The target is a DUF721 domain-containing protein from the FCB group of bacteria, and the sequence used here may be just one domain of it. The site is a mostly helical surface with a few loop residues, and the binder is a nanobody.

Target sequence: MRKINSAIDRIVARIAGGNAMLEHRALRDWNVVVGKVVAQVSVPVRVVKGTLYVSVKNSTWRQELSMLKPQILKKYEEKFGAGIIRDIHFQ

Starting nanobody: QVQLAESGGGLVQPGGSLRLSCSASGGTSSIMVEGWYRQAPGKQRELVASIFNWPRGFTNYADSVKGRFTISRDNVEKRVYLEMNNLKPEDTAVYYCNALTPDGKYWGQGTQVTVSS

All structures and outcomes here are computed predictions, not experimental results. Numbering runs sequentially along each chain rather than by an antibody scheme. Each variant is built on the best design so far, the incumbent, and its mutations carry forward only if it takes that place.

## Variant 1

Which way does predicted binding move with three CDR2 mutations: F to H at position 52, W to L at 54 and F to M at 58? Sharply downward. The original aromatics all touch target L68, with neighbours including M67 and I72. The variant has no reliable pose, so lost hydrophobic packing is only a plausible cause.

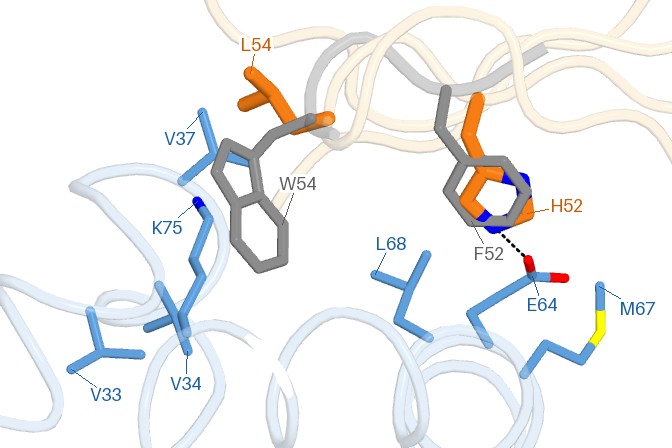
Binder W to L at 54 and F to H at 52 near target V34, M67 and L68, with old side chains gray, new ones orange and target residues blue. These views use one predicted model apiece and draw its polar contacts as dashes; only those that persist from model to model count as bonds in the text.

## Variant 2

How does a variant with M to L at position 32, V to L at 33 and W to D at 54 rank in predicted binding? Above the incumbent, which it replaces. In CDR1, L32 trades target V38 for Q40, while the longer L33 reaches target W61 and E64. Binder D54 leaves the tryptophan's patch for target V37. The pose shifts, bringing binder F52 onto target V38 and framework L47 onto target M67, so no single mutation earns the credit.

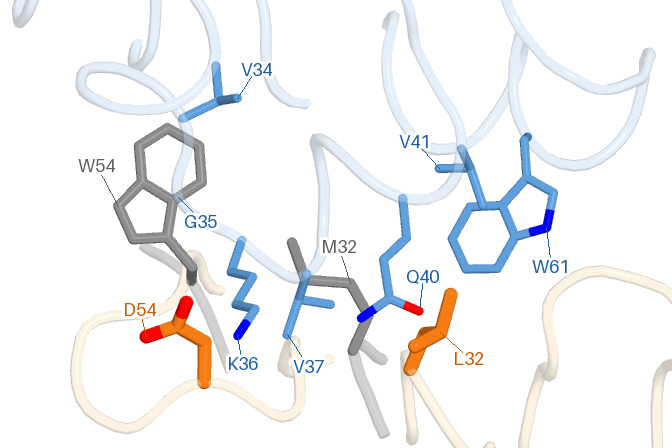
Binder M to L at 32 and W to D at 54 near target V37, Q40 and W61.

## Variant 3

Do F to I at position 58, T to S at 59 and P to G at 102 hurt predicted binding? Yes, badly. Binder F58 now spans target V34, V38, L68, Q71 and K75, while the backbones of binder T59 and P102 hydrogen-bond to target Q71 and W61. No dependable pose emerges after mutation; a missing ring and a looser CDR3 may both contribute.

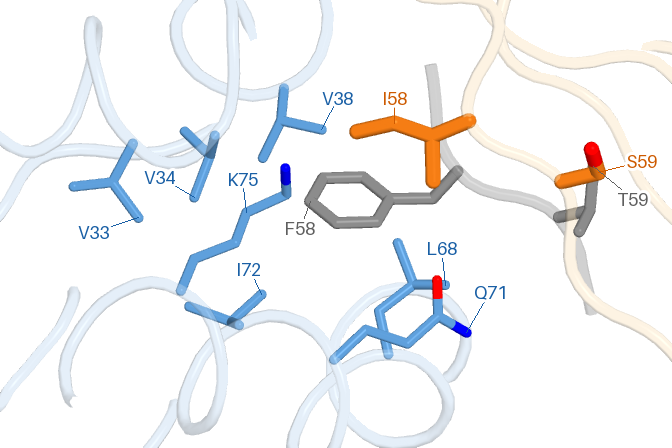
Binder F to I at 58 and T to S at 59 near target V34, L68 and Q71.

## Variant 4

Where do L to Y at position 32 and F to Y at 58 send modelled binding? Far downward. Both original side chains sit against largely nonpolar target surfaces, around V37 and L68 respectively. Extra bulk and hydroxyl groups may fit poorly there, but the new pose is too uncertain to tell.

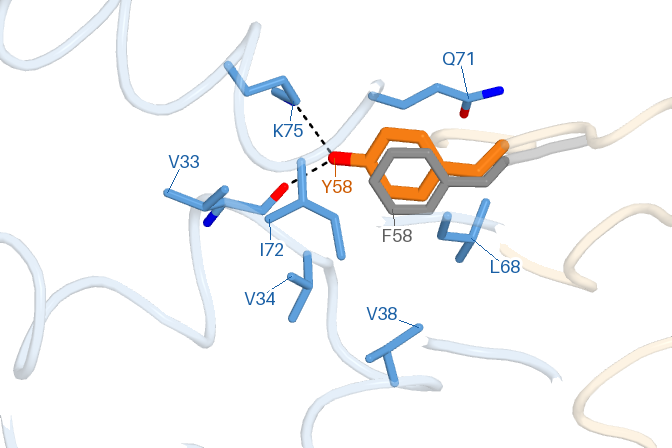
Binder F to Y at 58 near target V38, L68 and I72.

## Variant 5

Where does the prediction place L to G at position 32 with S to P at 50? Below the incumbent. Binder P50 gains packing on target M67 and L68, but G32 only grazes target V37 and W61, and the pose moves. The gain apparently fails to cover the losses.

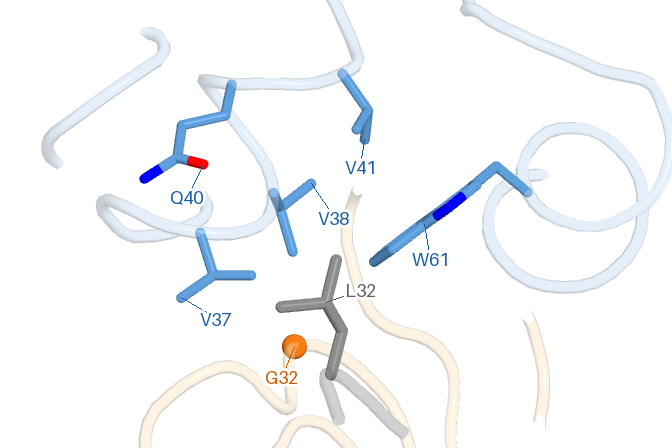
Binder L to G at 32 near target V37, Q40 and W61.

## Variant 6

Is binding expected to suffer from L to K at position 100 and P to A at 102? No, it improves, and both CDR3 mutations carry forward. Binder K100 still lies against target T60 and W61 and adds a salt bridge to E64, which loses its hydrogen bond to binder Y37. Binder A102 keeps proline's contacts, so the charge pair is the likelier explanation, though it is not tested alone.

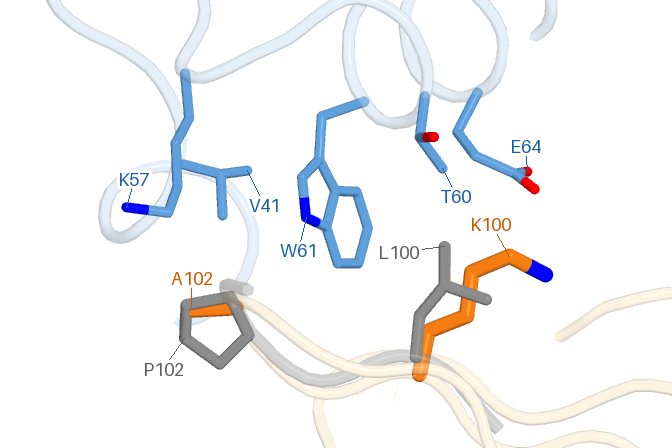
Binder L to K at 100 and P to A at 102 near target K57, W61 and E64.

## Variant 7

In what direction do L to Q at position 32 and D to S at 103 move computed binding? Downward. Binder Q32 gains a hydrogen bond to target Q40, but S103 cannot keep aspartate's salt bridge to target K57. The bridge from binder K100 also disappears, suggesting that new hydrogen bonds do not make up for these charge pairs.

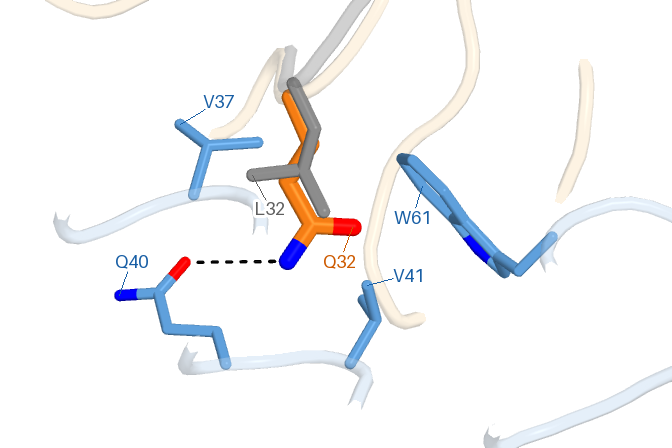
Binder L to Q at 32 near target V37, Q40 and W61.

## Variant 8

How does L to V at position 32 with F to L at 58 compare in predicted binding? Far below the incumbent. Binder V32 no longer reaches target Q40, and L58 lets go of target V34, V38 and K75. The smaller side chains probably leave the surface underfilled.

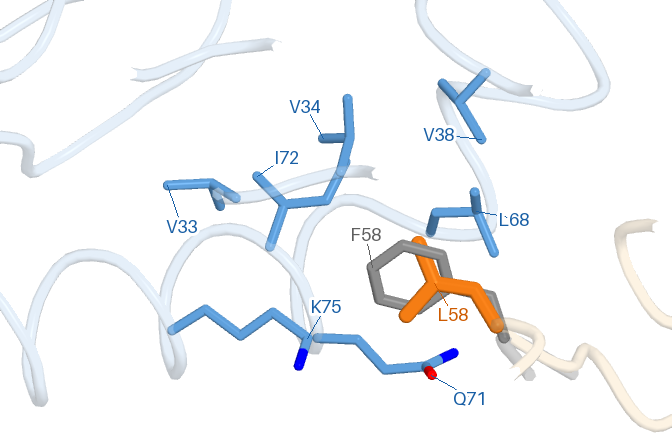
Binder F to L at 58 near target V34, V38, L68 and K75.

## Variant 9

Would L to I at position 33 and F to L at 52 harm modelled binding? Yes, it weakens. Binder I33 loses target E64, while L52 gains target V37 but gives up V38, W61 and L65. Binder F58 also slips off target V38, so poorer coverage of that valine may matter.

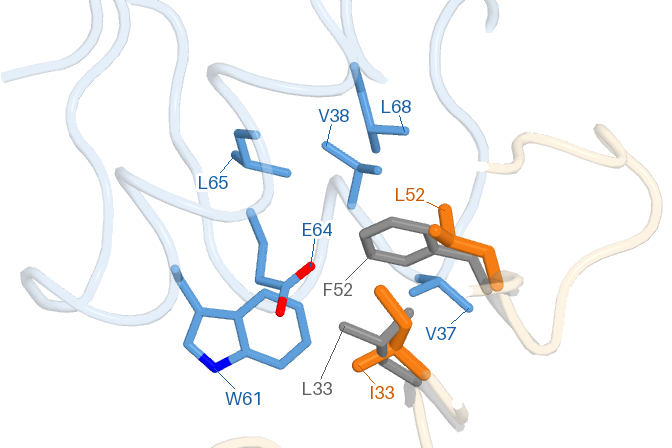
Binder F to L at 52 and L to I at 33 near target V38, W61 and E64.

## Variant 10

Which way does predicted binding go with F to L at position 52, R to A at 56 and K to S at 100? Down. Binder L52 holds only target L68, A56 loses arginine's hydrogen bonds to the target backbone at V32 and V33, and S100 drops the bridge to target E64. Binder K105 takes over that bridge, seemingly without offsetting the combined losses.

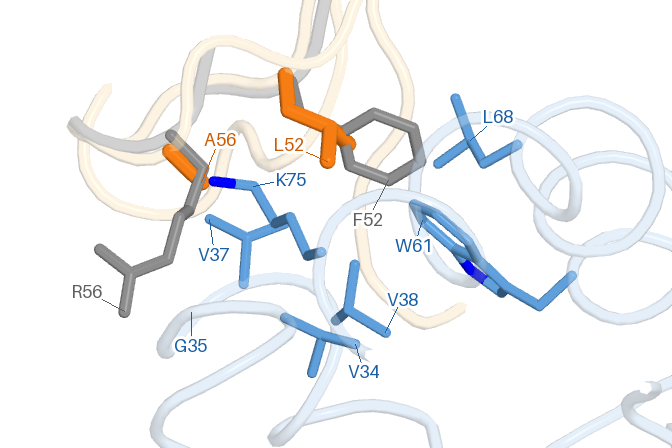
Binder F to L at 52 and R to A at 56 near target V34, V38 and L68.

## Variant 11

What rank is predicted for L to I at position 33, F to L at 58 and T to I at 101? Far below the incumbent. Binder positions 33 and 101 keep their contacts, whereas L58 retains only target L68 from the ring's broad patch. That makes position 58 the leading suspect.

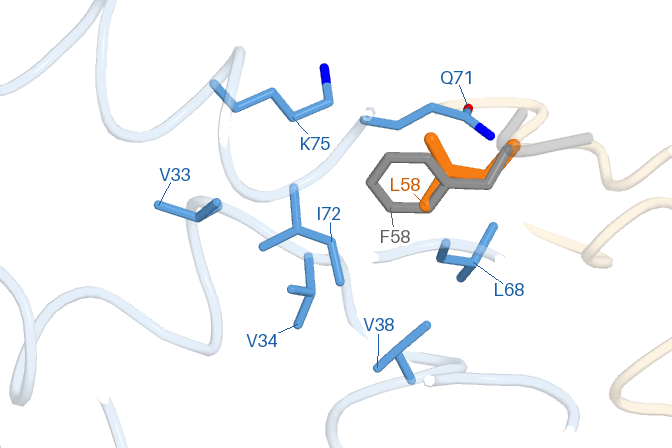
Binder F to L at 58 near target V38, L68 and Q71.

## Variant 12

Do F to Y at position 52 and A to F at 102 cost any computed affinity? No, they are essentially neutral, and the incumbent stays. Binder Y52 loses target W61 but keeps V38, L65 and L68. Binder F102 adds target V41 and preserves its backbone hydrogen bond to W61. Both may be tolerated, or their effects may cancel.

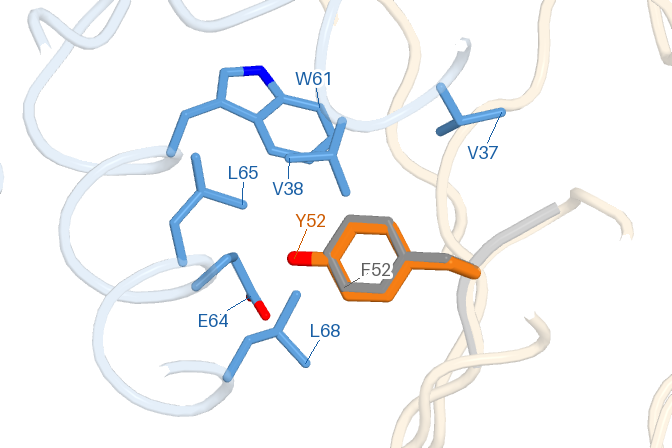
Binder F to Y at 52 near target V38, W61 and L68.

## Variant 13

How do F to I at position 52 and D to E at 54 shift predicted binding? Upward, making this the incumbent. Binder I52 touches target V37, V38 and L68, keeping the V38 contact that leucine loses. The longer E54 reaches target G35 and hydrogen-bonds to the backbone of K36. Binder F58 also gains target I72, and together these gains appear to outweigh the lost hydrogen bonds of binder R56.

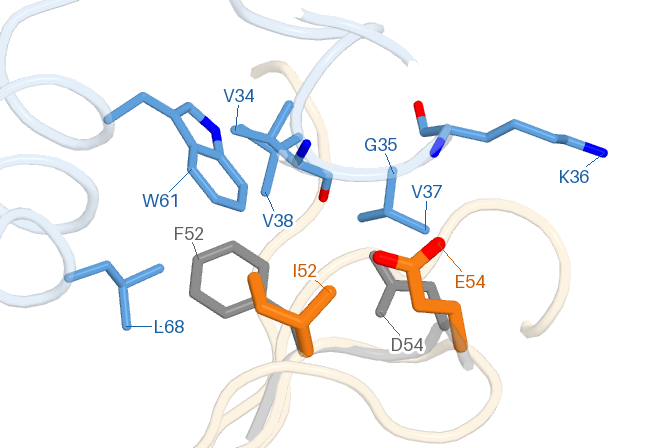
Binder F to I at 52 and D to E at 54 near target G35, K36, V37 and V38.

## Variant 14

Where does L to R at position 33 with D to V at 103 stand in modelled binding? Below the incumbent. Binder R33 forms a salt bridge to target E64, while V103 reduces the bridge with target K57 to simple packing. Since binder K100 already pairs with that glutamate, another positive charge may add too little to compensate.

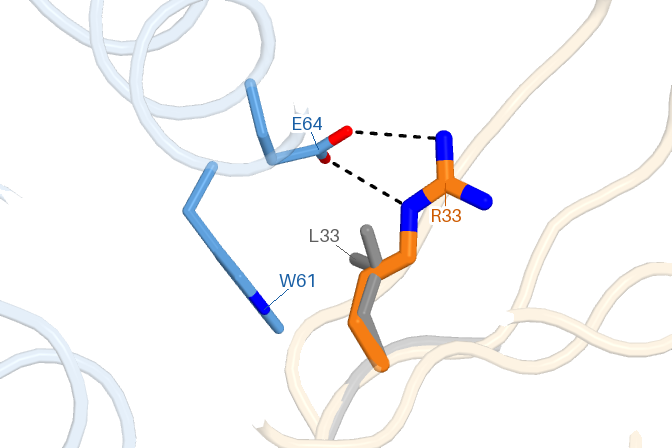
Binder L to R at 33 near target W61 and E64.

## Variant 15

Is there a predicted penalty for N to M at position 53 and D to S at 103? Yes, a large one. Binder position 53 only brushes target V37 either way, while S103 forfeits the salt bridge to target K57. That loss probably contributes, but the contacts do not explain why the fall exceeds that of variant 7.

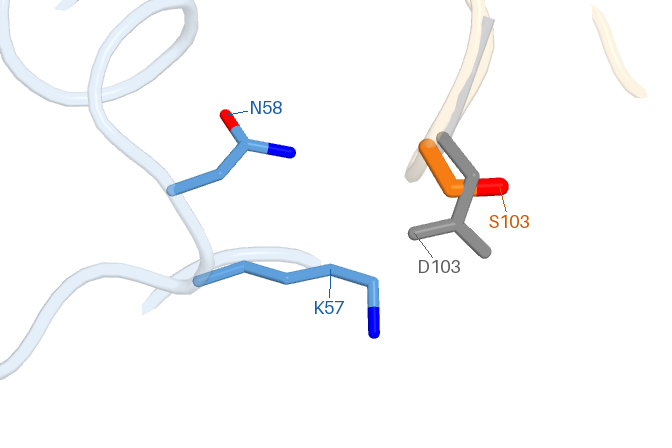
Binder D to S at 103 near target K57 and N58.

## Variant 16

In what direction is binding expected to move with L to G at position 32 and T to S at 101? Steeply downward. Binder S101 keeps the backbone hydrogen bond to target W61, but G32 has no side chain to cover target V37 and W61. The resulting gap, perhaps with added loop flexibility, is the likely cause.

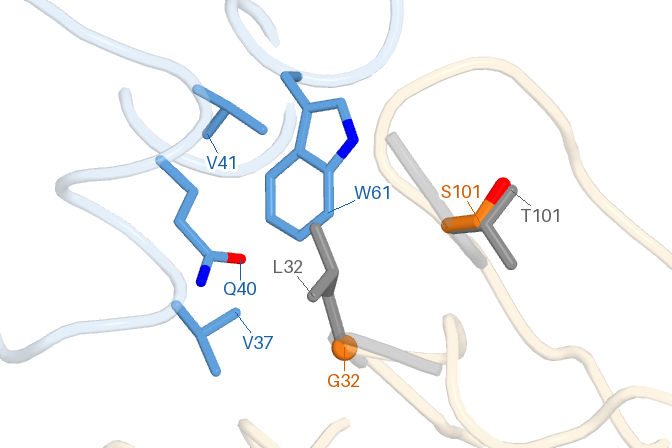
Binder L to G at 32 and T to S at 101 near target V37 and W61.

## What the predictions favor

The best design is variant 13, which inherits from variants 2 and 6 and is predicted to bind far better than the start, with a confidently modelled interface.

Final nanobody: QVQLAESGGGLVQPGGSLRLSCSASGGTSSILLEGWYRQAPGKQRELVASIINEPRGFTNYADSVKGRFTISRDNVEKRVYLEMNNLKPEDTAVYYCNAKTADGKYWGQGTQVTVSS

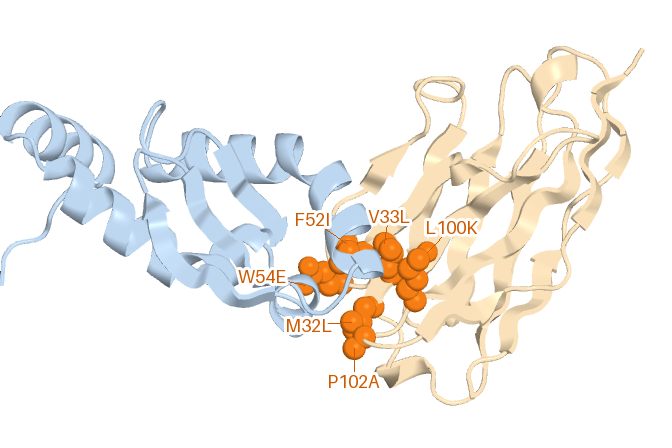
The final complex, with the target pale blue, the binder pale orange and side chains that differ from the start as orange spheres.

The predictions favor a hydrophobic centre. Binder F58 covers target V34, V38, L68 and I72, leucines at binder positions 32 and 33 lie against target W61, and binder position 52 suits a side chain that reaches target V38, as isoleucine does. Around this centre they favor polar partners: binder K100 for target E64, binder D103 for target K57, and binder E54 for the target backbone at K36. The binder's backbone adds hydrogen bonds at positions 59, 101 and 102.

Because the mutations always come in groups, each preference is an inference. With that caution, the predictions argue against replacing binder F58, putting glycine, valine or a polar residue at 32, using leucine at 52, or removing the charge at 100 or 103.